# Antibody Fv mutations at the surface of a DUF5615 protein

The surface covered by this antibody Fv combines helices, a strand and an extended loop of its target, a DUF5615 domain-containing protein from Candidatus Roizmanbacteria. All structures and outcomes here are computed predictions, not laboratory measurements.

Target: MKFLVDENIPHSLIAFFIEKNYEILDVKNSKYHQANDEELSDLSVKENYIIITFDKDFLGIKKKQKQLRCIILNLSTLDVDYLKSYLEILFKKHKNILEKNNFLIFCKRDELVVF

Starting Fv: VH: EVQLVQSGAEVKKPGASVKVSCKASGYTFLRSELYWVRQAPGQGLEWIGEIIPNSGKTNFNEKFKSRATLTVDTSTSTAYLELSSLRSEDTAVYYCARYGPDDYWGQGTLVTVSS VL: DIQMTQSPSSLSASVGDRVTITCKASQNIRDRLAWFQQKPGKAPKGLIRSADSLQSGVPSRFSGSGSGTDFTLTISSLQPEDFATYYCQQPYSASITFGQGTKVEIK

Predicted structure:
């Protein structure tokens, strides 16, 4: 799986993706630094990235860009150990969703909503 | 502190190849995208290409695509530019640079191509 | 490729002057424009990203503006250390391009 990691994602959470040997584009440390959400959504569709973000604005972008593959972390905490554990469970239990051509996963503390 | 330290000056004959190294320190090497720029004497800046160390994915200026190779050694946090079939117009200072919130550049490597 | 054209190619100015450099893209690049400073024998130094965002440690006398195709770098009160060559760069397309440079010299 290939991930486009939004610039607001903590550095220590990026270590999770590197340790799992996932291909990443770290937006903050790329030529796409400070690119807007439409540019990032276009890039993700063109290059087959899954967007990882805290930004709920991607809910609206998903309605316009049907091919978007996105995970929104709408959790009450920025605790990196909690976020890592959440993503580990997500990637194990919901592989079938992550393999689809398009999706938006809205992550909440005790549940997730798939669009 | 972020540092990019490049290999020393090189003198080459036409038709030869050169390999310039760029050793990174002070940040997570696998996180940042690197790019290469050259500057011929008295001339402006010319982008050669870029590499994502995490995946090895590259993009090139079409002018160099057939002659340039970008690689990384993640165990030593070192990026390499190799340029083949050298000509006199390849005489330039070659820079590596890191993308990010702030730009960081290597000190430059003079490559002189003379018959 | 997106062609970047700077104006002027060179200028002469005195310490304390306001200096304005323009950069024109051959097609719409939104706000995806960077400015770099280069002194002789040195690597370029980043000044501005995204048309108007100063990089860390860059003095506030530097500012950028513009969007689309027309961009401006302004130095509000030129200092002795600002005599250099300035380049614009677009990282918008897959193939990154630089302007040809603007040399700022002592009058």
């Amino acid at each position: 799986m290939k991930f486009l990691v939004d610039e607001n994602i903590p550095h220590s959470l990026i270590a999770f993706f590197i340790e799992k040997n996932y291909e990443i584009l770290d937006v903050k440390n790329s030529k796409y630094h400070q690119a807007n959400d439409e540019e990032l959504s276009d890039l993700s569709v063109k290059e087959n990235y899954i967007i990882i973000t805290f930004d709920k604005d991607f809910l609206g972008i998903k309605k316009k860009q049907k091919q978007l593959r996105c995970i929104i972390l709408n959790l009450s905490t920025l605790d990196v150990d909690y976020l890592k554990s959440y993503l580990e469970i997500l990637f194990k239990k919901h592989k079938n969703i992550l393999e689809k051509n398009n999706f938006l996963i809205f992550c909440k503390r005790d549940e997730l909503v798939v669009f | 502190e972020v540092q990019l330290v490049q290999s020393g000056a090189e003198v080459k004959k036409p038709g030869a190849s050169v390999k310039v190294s760029c050793k990174a320190s002070g940040y997570t090497f696998l996180r940042s995208e690197l790019y290469w720029v050259r500057q011929a004497p008295g001339q402006g800046l010319e982008w050669i290409g870029e590499i994502i160390p995490n995946s090895g994915k590259t993009n090139f200026n079409e002018k160099f695509k057939s002659r340039a190779t970008l690689t990384v050694d993640t165990s030593t946090s070192t990026a390499y530019l190799e340029l083949s079939s050298l000509r006199s117009e390849d005489t330039a200072v070659y820079y590596c640079a890191r993308y990010g919130p702030d730009d960081y550049w290597g000190q430059g490597t003079l490559v002189t191509v003379s018959s | 490729d997106i062609q970047m054209t700077q104006s002027p190619s060179s200028l002469s100015a005195s310490v304390g002057d306001r200096v304005t450099i323009t950069c024109k893209a051959s097609q719409n690049i939104r706000d995806r424009l960077a400015w770099f400073q280069q002194k002789p024998g040195k690597a370029p130094k980043g000044l501005i990203r995204s048309a108007d965002s100063l990089q860390s440690g860059v003095p506030s006398r530097f500012s950028g503006s513009g969007s689309g195709t027309d961009f401006t770098l302004t130095i509000s009160s030129l200092q002795p250390e600002d005599f250099a060559t300035y380049y614009c760069q677009q990282p918008y397309s897959a193939s990154i391009t630089f302007g040809q440079g603007t040399k700022v010299e002592i009058k």

Numbering is sequential along each chain. Binder residues are marked heavy or light, and unmarked residues belong to the target. The loop runs from K28 to N36, flanked by the strand E23 to D26 and the helical residues H11, I14, I18, E38, E39 and E47. Each mutant is compared with the template, the best design so far.

## 1. Heavy R31K, S32T and N54Y

The heavy R31K, S32T and N54Y mutant is predicted to bind far less well than the template. In the template, heavy R31 lies against H11 and I14 and pairs with D26, heavy S32 grazes N29, and heavy N54 hydrogen-bonds to the I24 backbone. The mutant cannot be placed reliably, and no single mutation can be blamed.

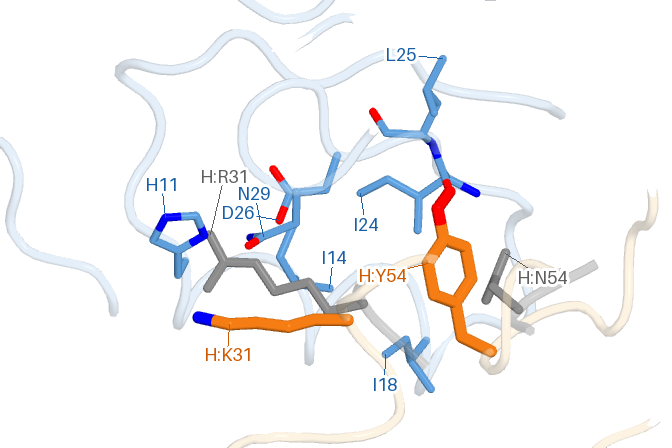
Heavy R31K and N54Y near target H11, I14, I24 and D26, with old side chains gray, new ones orange and target residues blue. Throughout, dashed lines are the polar contacts of just the one model drawn; only those that persist from model to model count as bonds in the text.

## 2. Heavy N54Y, light S53Y and P91W

Heavy N54Y with light S53Y and P91W greatly destabilizes the modelled complex. Light S53 and P91 originally just brush Q34 and K31, and the three aromatic replacements yield no dependable binding geometry. Crowding is plausible. Heavy N54Y is shared with mutant 1, making it suspect, but it is not tested alone.

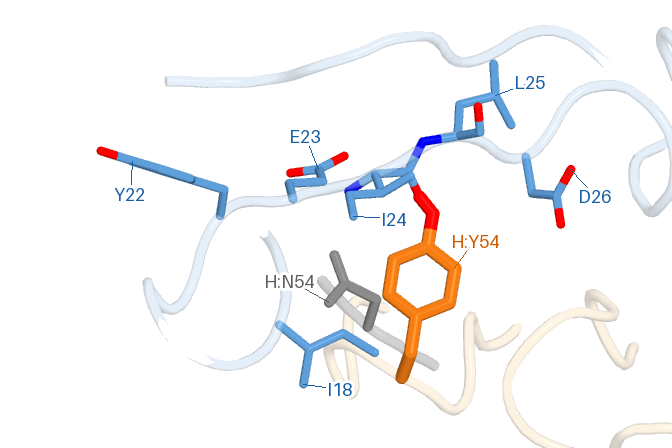
Heavy N54Y near target E23, I24 and L25.

## 3. Heavy K57R

With heavy K57R, the predicted hold on the target is about the same. This CDR-H2 position trades its salt bridge with E47 for one with E23 and a hydrogen bond to Y49, while approaching the positive K2. The gains and costs may cancel.

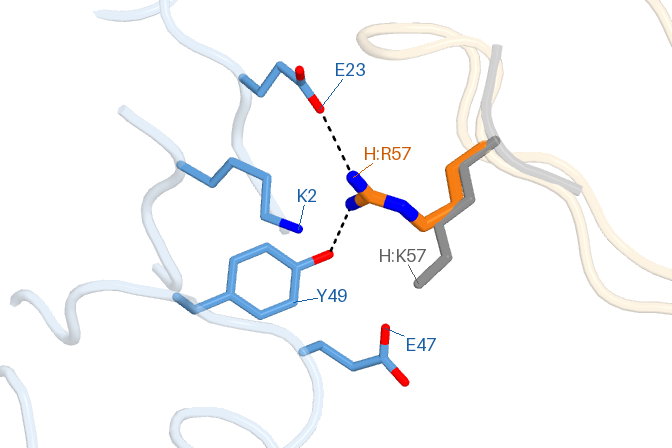
Heavy K57R with target K2, E23, E47 and Y49.

## 4. Heavy P53V and K57R, light P91Y

The mutant carrying heavy P53V, heavy K57R and light P91Y parallels the template in predicted binding. The arginine keeps the E47 salt bridge here, again near K2. Heavy position 53 makes no lasting contact either way, and light Y91 skims K31 as proline does. Added contacts elsewhere, to L25, S30 and H33, bring no net benefit.

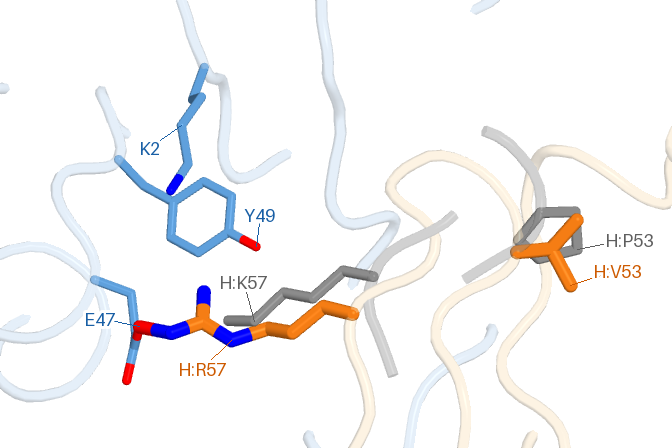
Heavy K57R and P53V, with target K2, E47 and Y49.

## 5. Heavy Y99D

Heavy Y99D severely destabilizes the predicted complex. The CDR-H3 tyrosine rests against S30 and K31, whereas the aspartate mutant has no well-defined placement. A short carboxylate apparently cannot replace the broad ring, even beside a lysine.

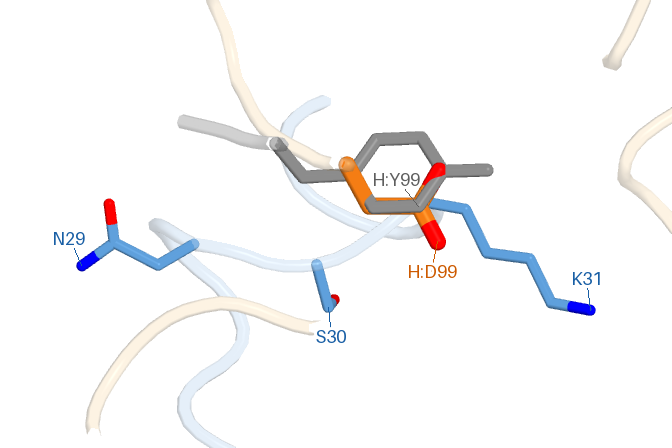
Heavy Y99D beside target N29, S30 and K31.

## 6. Heavy R31Y

In the heavy R31Y mutant, the computed hold is essentially unchanged. This CDR-H1 position gives up its H11 hydrogen bond and D26 salt bridge, but still packs against H11 and I14 and now reaches I18. Hydrophobic contact seems to offset the lost polar bonds.

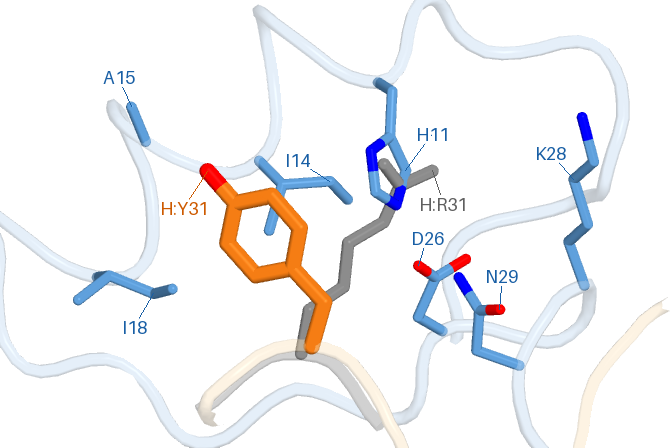
Heavy R31Y with target H11, I14, I18 and D26.

## 7. Heavy L30A, S55T and Y99V

Predicted binding of the heavy L30A, S55T and Y99V mutant falls far below the template's. The original residues lightly touch I18, lie against E23, and cover S30 and K31, respectively. No convincing complex emerges for the mutant. Losing the ring could suffice, given mutant 5, although the other mutations may contribute.

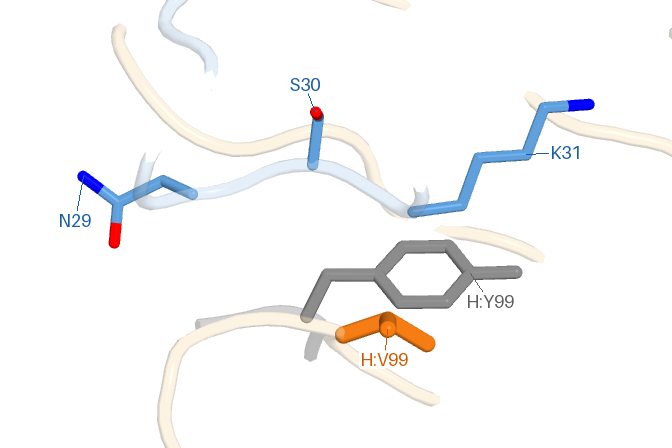
Heavy Y99V beside target N29, S30 and K31.

## 8. Heavy S32A

Heavy S32A stabilizes the modelled complex. Serine at this CDR-H1 position only grazes N29, while alanine packs against it. Removing a hydroxyl with no bonding partner on the target may allow a closer fit. The mutation enters the template.

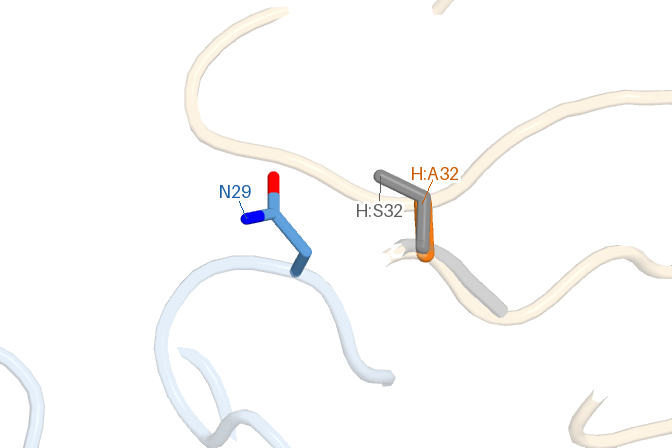
Heavy S32A beside target N29.

## 9. Heavy R31Y with A32 present

With heavy R31Y on the updated template, the expected hold stays about level. Tyrosine again exchanges arginine's polar bonds for packing that extends to I18, and light S50 loses its packing against Q34. The mutation is not retained from this mutant.

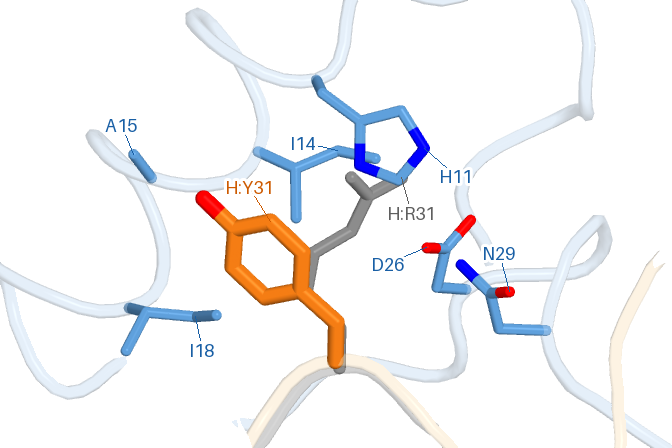
Heavy R31Y with target H11, I14, I18 and D26.

## 10. Heavy K57H

The heavy K57H mutant underperforms the template in predicted binding. The salt bridge to E47 dwindles to a marginal contact. Since arginine is tolerated, the position probably needs the reach and positive charge that the shorter, mostly neutral histidine lacks.

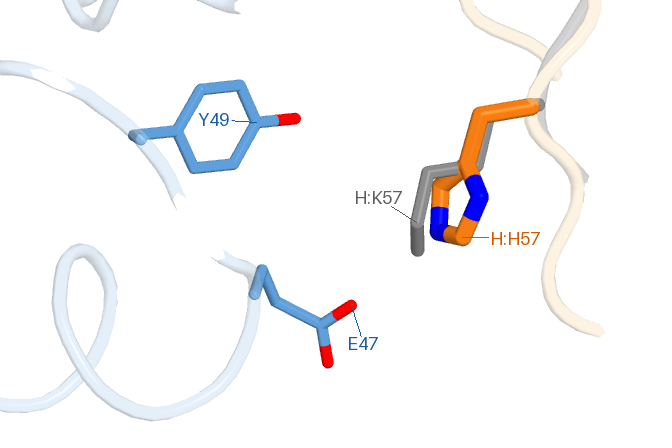
Heavy K57H near target E47 and Y49.

## 11. Heavy E33Q

Heavy E33Q makes the computed complex more stable. Glutamine keeps this CDR-H1 position's backbone-to-backbone hydrogen bond with N29 and its bond to the K31 backbone. It adds packing against S30, and heavy R31 settles against D26. A neutral amide may be easier than a carboxylate to bury against the loop. The mutation joins heavy S32A in the template.

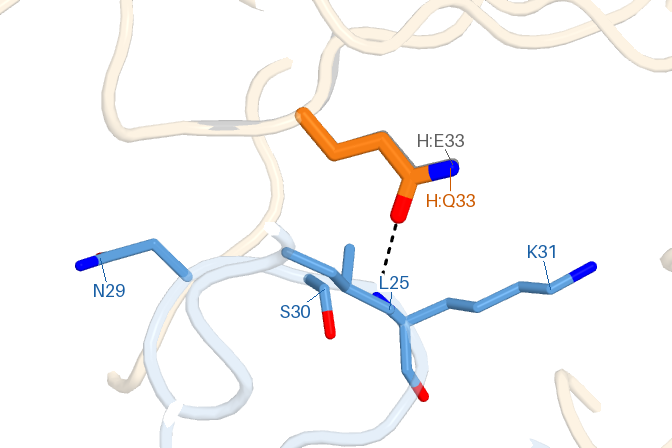
Heavy E33Q with target L25, N29, S30 and K31.

## 12. Light S93G

In the light S93G mutant, the predicted hold is much the same. Both serine and glycine at this CDR-L3 position merely skim K31, so the side chain appears dispensable. Heavy R31 loses its packing against D26 without evident cost.

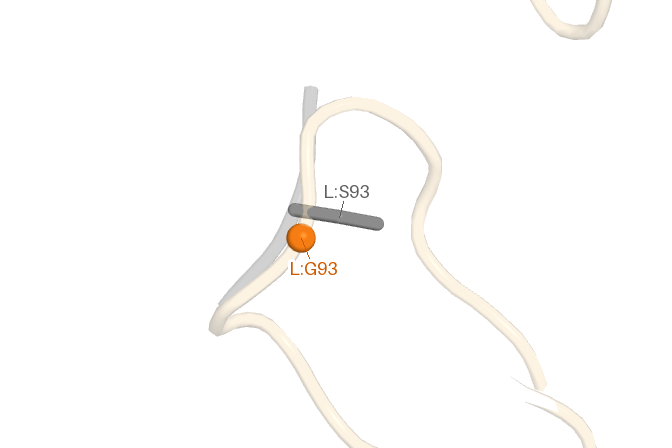
Close-up of light S93G, with no target residue near enough to be drawn.

## 13. Heavy R31Y, light S93G and I96T

The mutant combining heavy R31Y with light S93G and I96T outperforms the template in predicted binding. Heavy Y31 spans H11, I14 and I18 at the cost of the D26 salt bridge. Light G93 now forms a backbone hydrogen bond to K31, while light T96 largely gives up isoleucine's packing against that lysine. Heavy A32 loses its N29 packing, and light R30 its N36 hydrogen bond.

The smaller residues may let CDR-L3 settle around K31. However, heavy R31Y and light S93G are neutral singly in earlier templates, and light I96T is not tested alone, so the gain belongs to the combination. All three are carried forward.

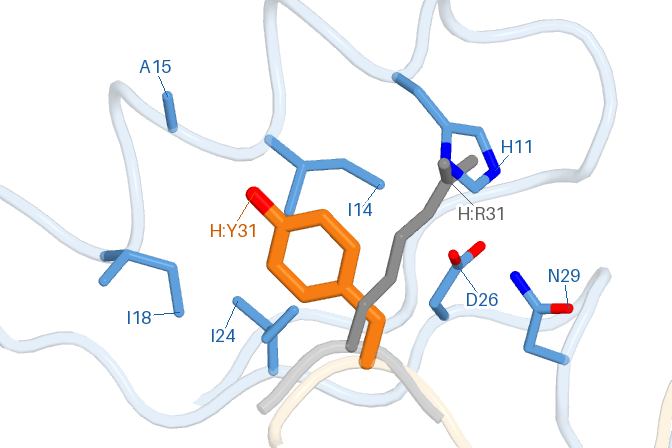
Heavy R31Y with target H11, I14, I18 and D26.

## 14. Heavy Y31W, light S50R and Y92S

Heavy Y31W with light S50R and Y92S destabilizes the predicted complex. Tryptophan keeps H11 and I18 but loses I14. Light R50 stays against Q34 and adds a salt bridge to E39, whereas light S92 gives up tyrosine's packing on E39. Light D31 approaches the like-charged E39, and a backbone bond to K31 shifts from light A94 to light P91. Lost packing and repulsion may outweigh the new bridge, though the effects cannot be separated.

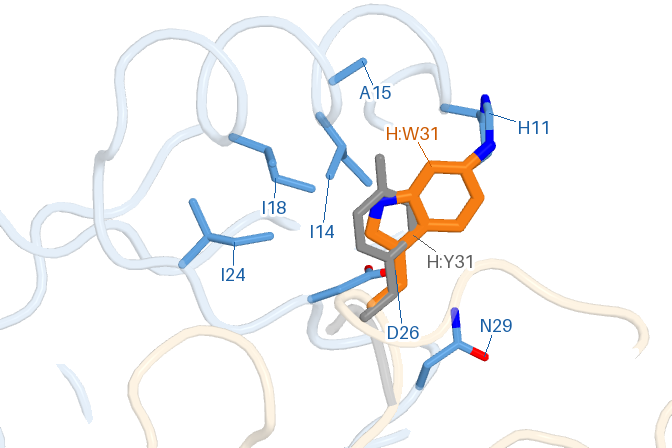
Heavy Y31W with target H11, I14 and I18.

## 15. Heavy Q33E

With the heavy Q33E reversion, the modelled hold is weaker. Glutamate retains the contacts with N29, S30 and K31, and light R30 regains its N36 hydrogen bond, so the contacts do not explain the decline. Together with mutant 11, this suggests that glutamine's advantage lies in its neutrality more than in packing on S30.

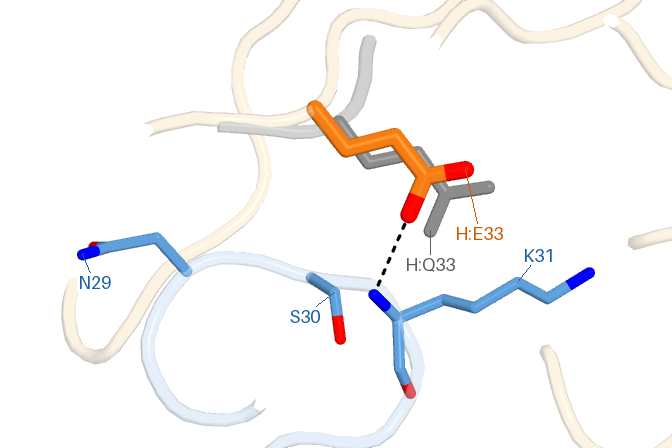
Heavy Q33E with target N29, S30 and K31.

## 16. Light R30Q

The light R30Q mutant matches the template in predicted binding. This CDR-L1 position exchanges a salt bridge with E38 for a hydrogen bond to N36. Either polar contact seems adequate, and the template keeps arginine.

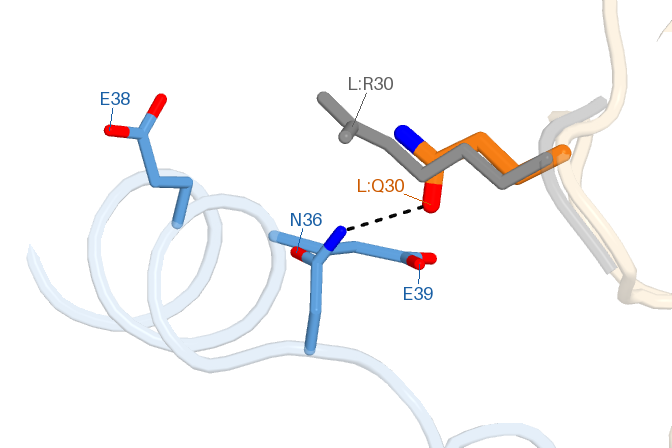
Light R30Q with target N36, E38 and E39.

## 17. Heavy Y99M

Heavy Y99M greatly destabilizes the computed complex. Methionine still packs against S30 and K31. Light A94 loses its backbone bond to K31, while light R30 and R32 gain contacts with E39 and H33. These shifts hardly account for so large a drop. Every replacement tried for heavy Y99 accompanies a large loss, suggesting that its rigid ring or hydroxyl matters.

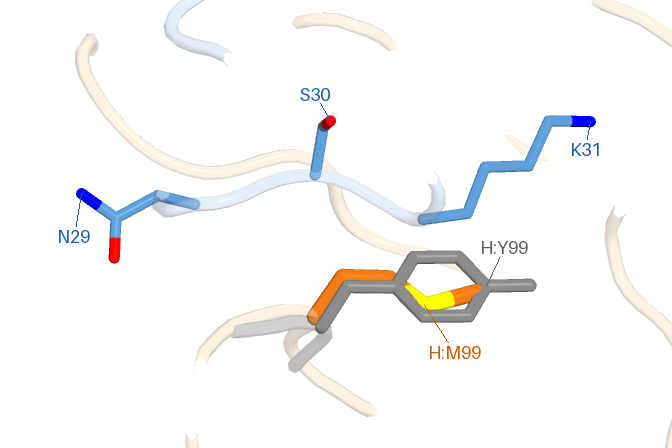
Heavy Y99M beside target N29, S30 and K31.

## The resulting design

The best design is mutant 13, carrying heavy R31Y, S32A and E33Q with light S93G and I96T. It is predicted to bind far better than the starting Fv, with moderate confidence in the modelled interface.

Final Fv: VH: EVQLVQSGAEVKKPGASVKVSCKASGYTFLYAQLYWVRQAPGQGLEWIGEIIPNSGKTNFNEKFKSRATLTVDTSTSTAYLELSSLRSEDTAVYYCARYGPDDYWGQGTLVTVSS VL: DIQMTQSPSSLSASVGDRVTITCKASQNIRDRLAWFQQKPGKAPKGLIRSADSLQSGVPSRFSGSGSGTDFTLTISSLQPEDFATYYCQQPYGASTTFGQGTKVEIK

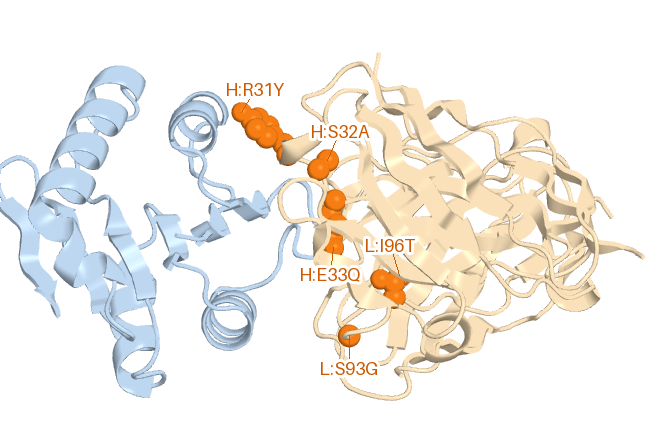
The whole final complex, with the target pale blue, the binder pale orange and side chains that differ from the start as orange spheres.

## What the target favors

The predictions favor a binder that encloses the target loop around K31. Heavy Y99 packs against that lysine, heavy E50 pairs with its charge, and the backbones of light G93 and A94 hydrogen-bond to it. Along the loop, they favor tyrosine at heavy 99, neutral glutamine at heavy 33 and alanine at heavy 32.

Farther out, heavy 57 needs a long, positive side chain near E47. The H11, I14 and I18 patch accepts arginine or tyrosine at heavy 31, and light 30 accepts arginine or glutamine. Heavy N54 on the strand, and light R32 and Y92 on E39, persist in the best design, though none is tested alone.

The predictions argue against replacing heavy Y99, placing glutamate at heavy 33, or using histidine at heavy 57. Tyrosine at heavy 54 and tryptophan at heavy 31 also warrant caution, although that evidence comes only from combined mutations.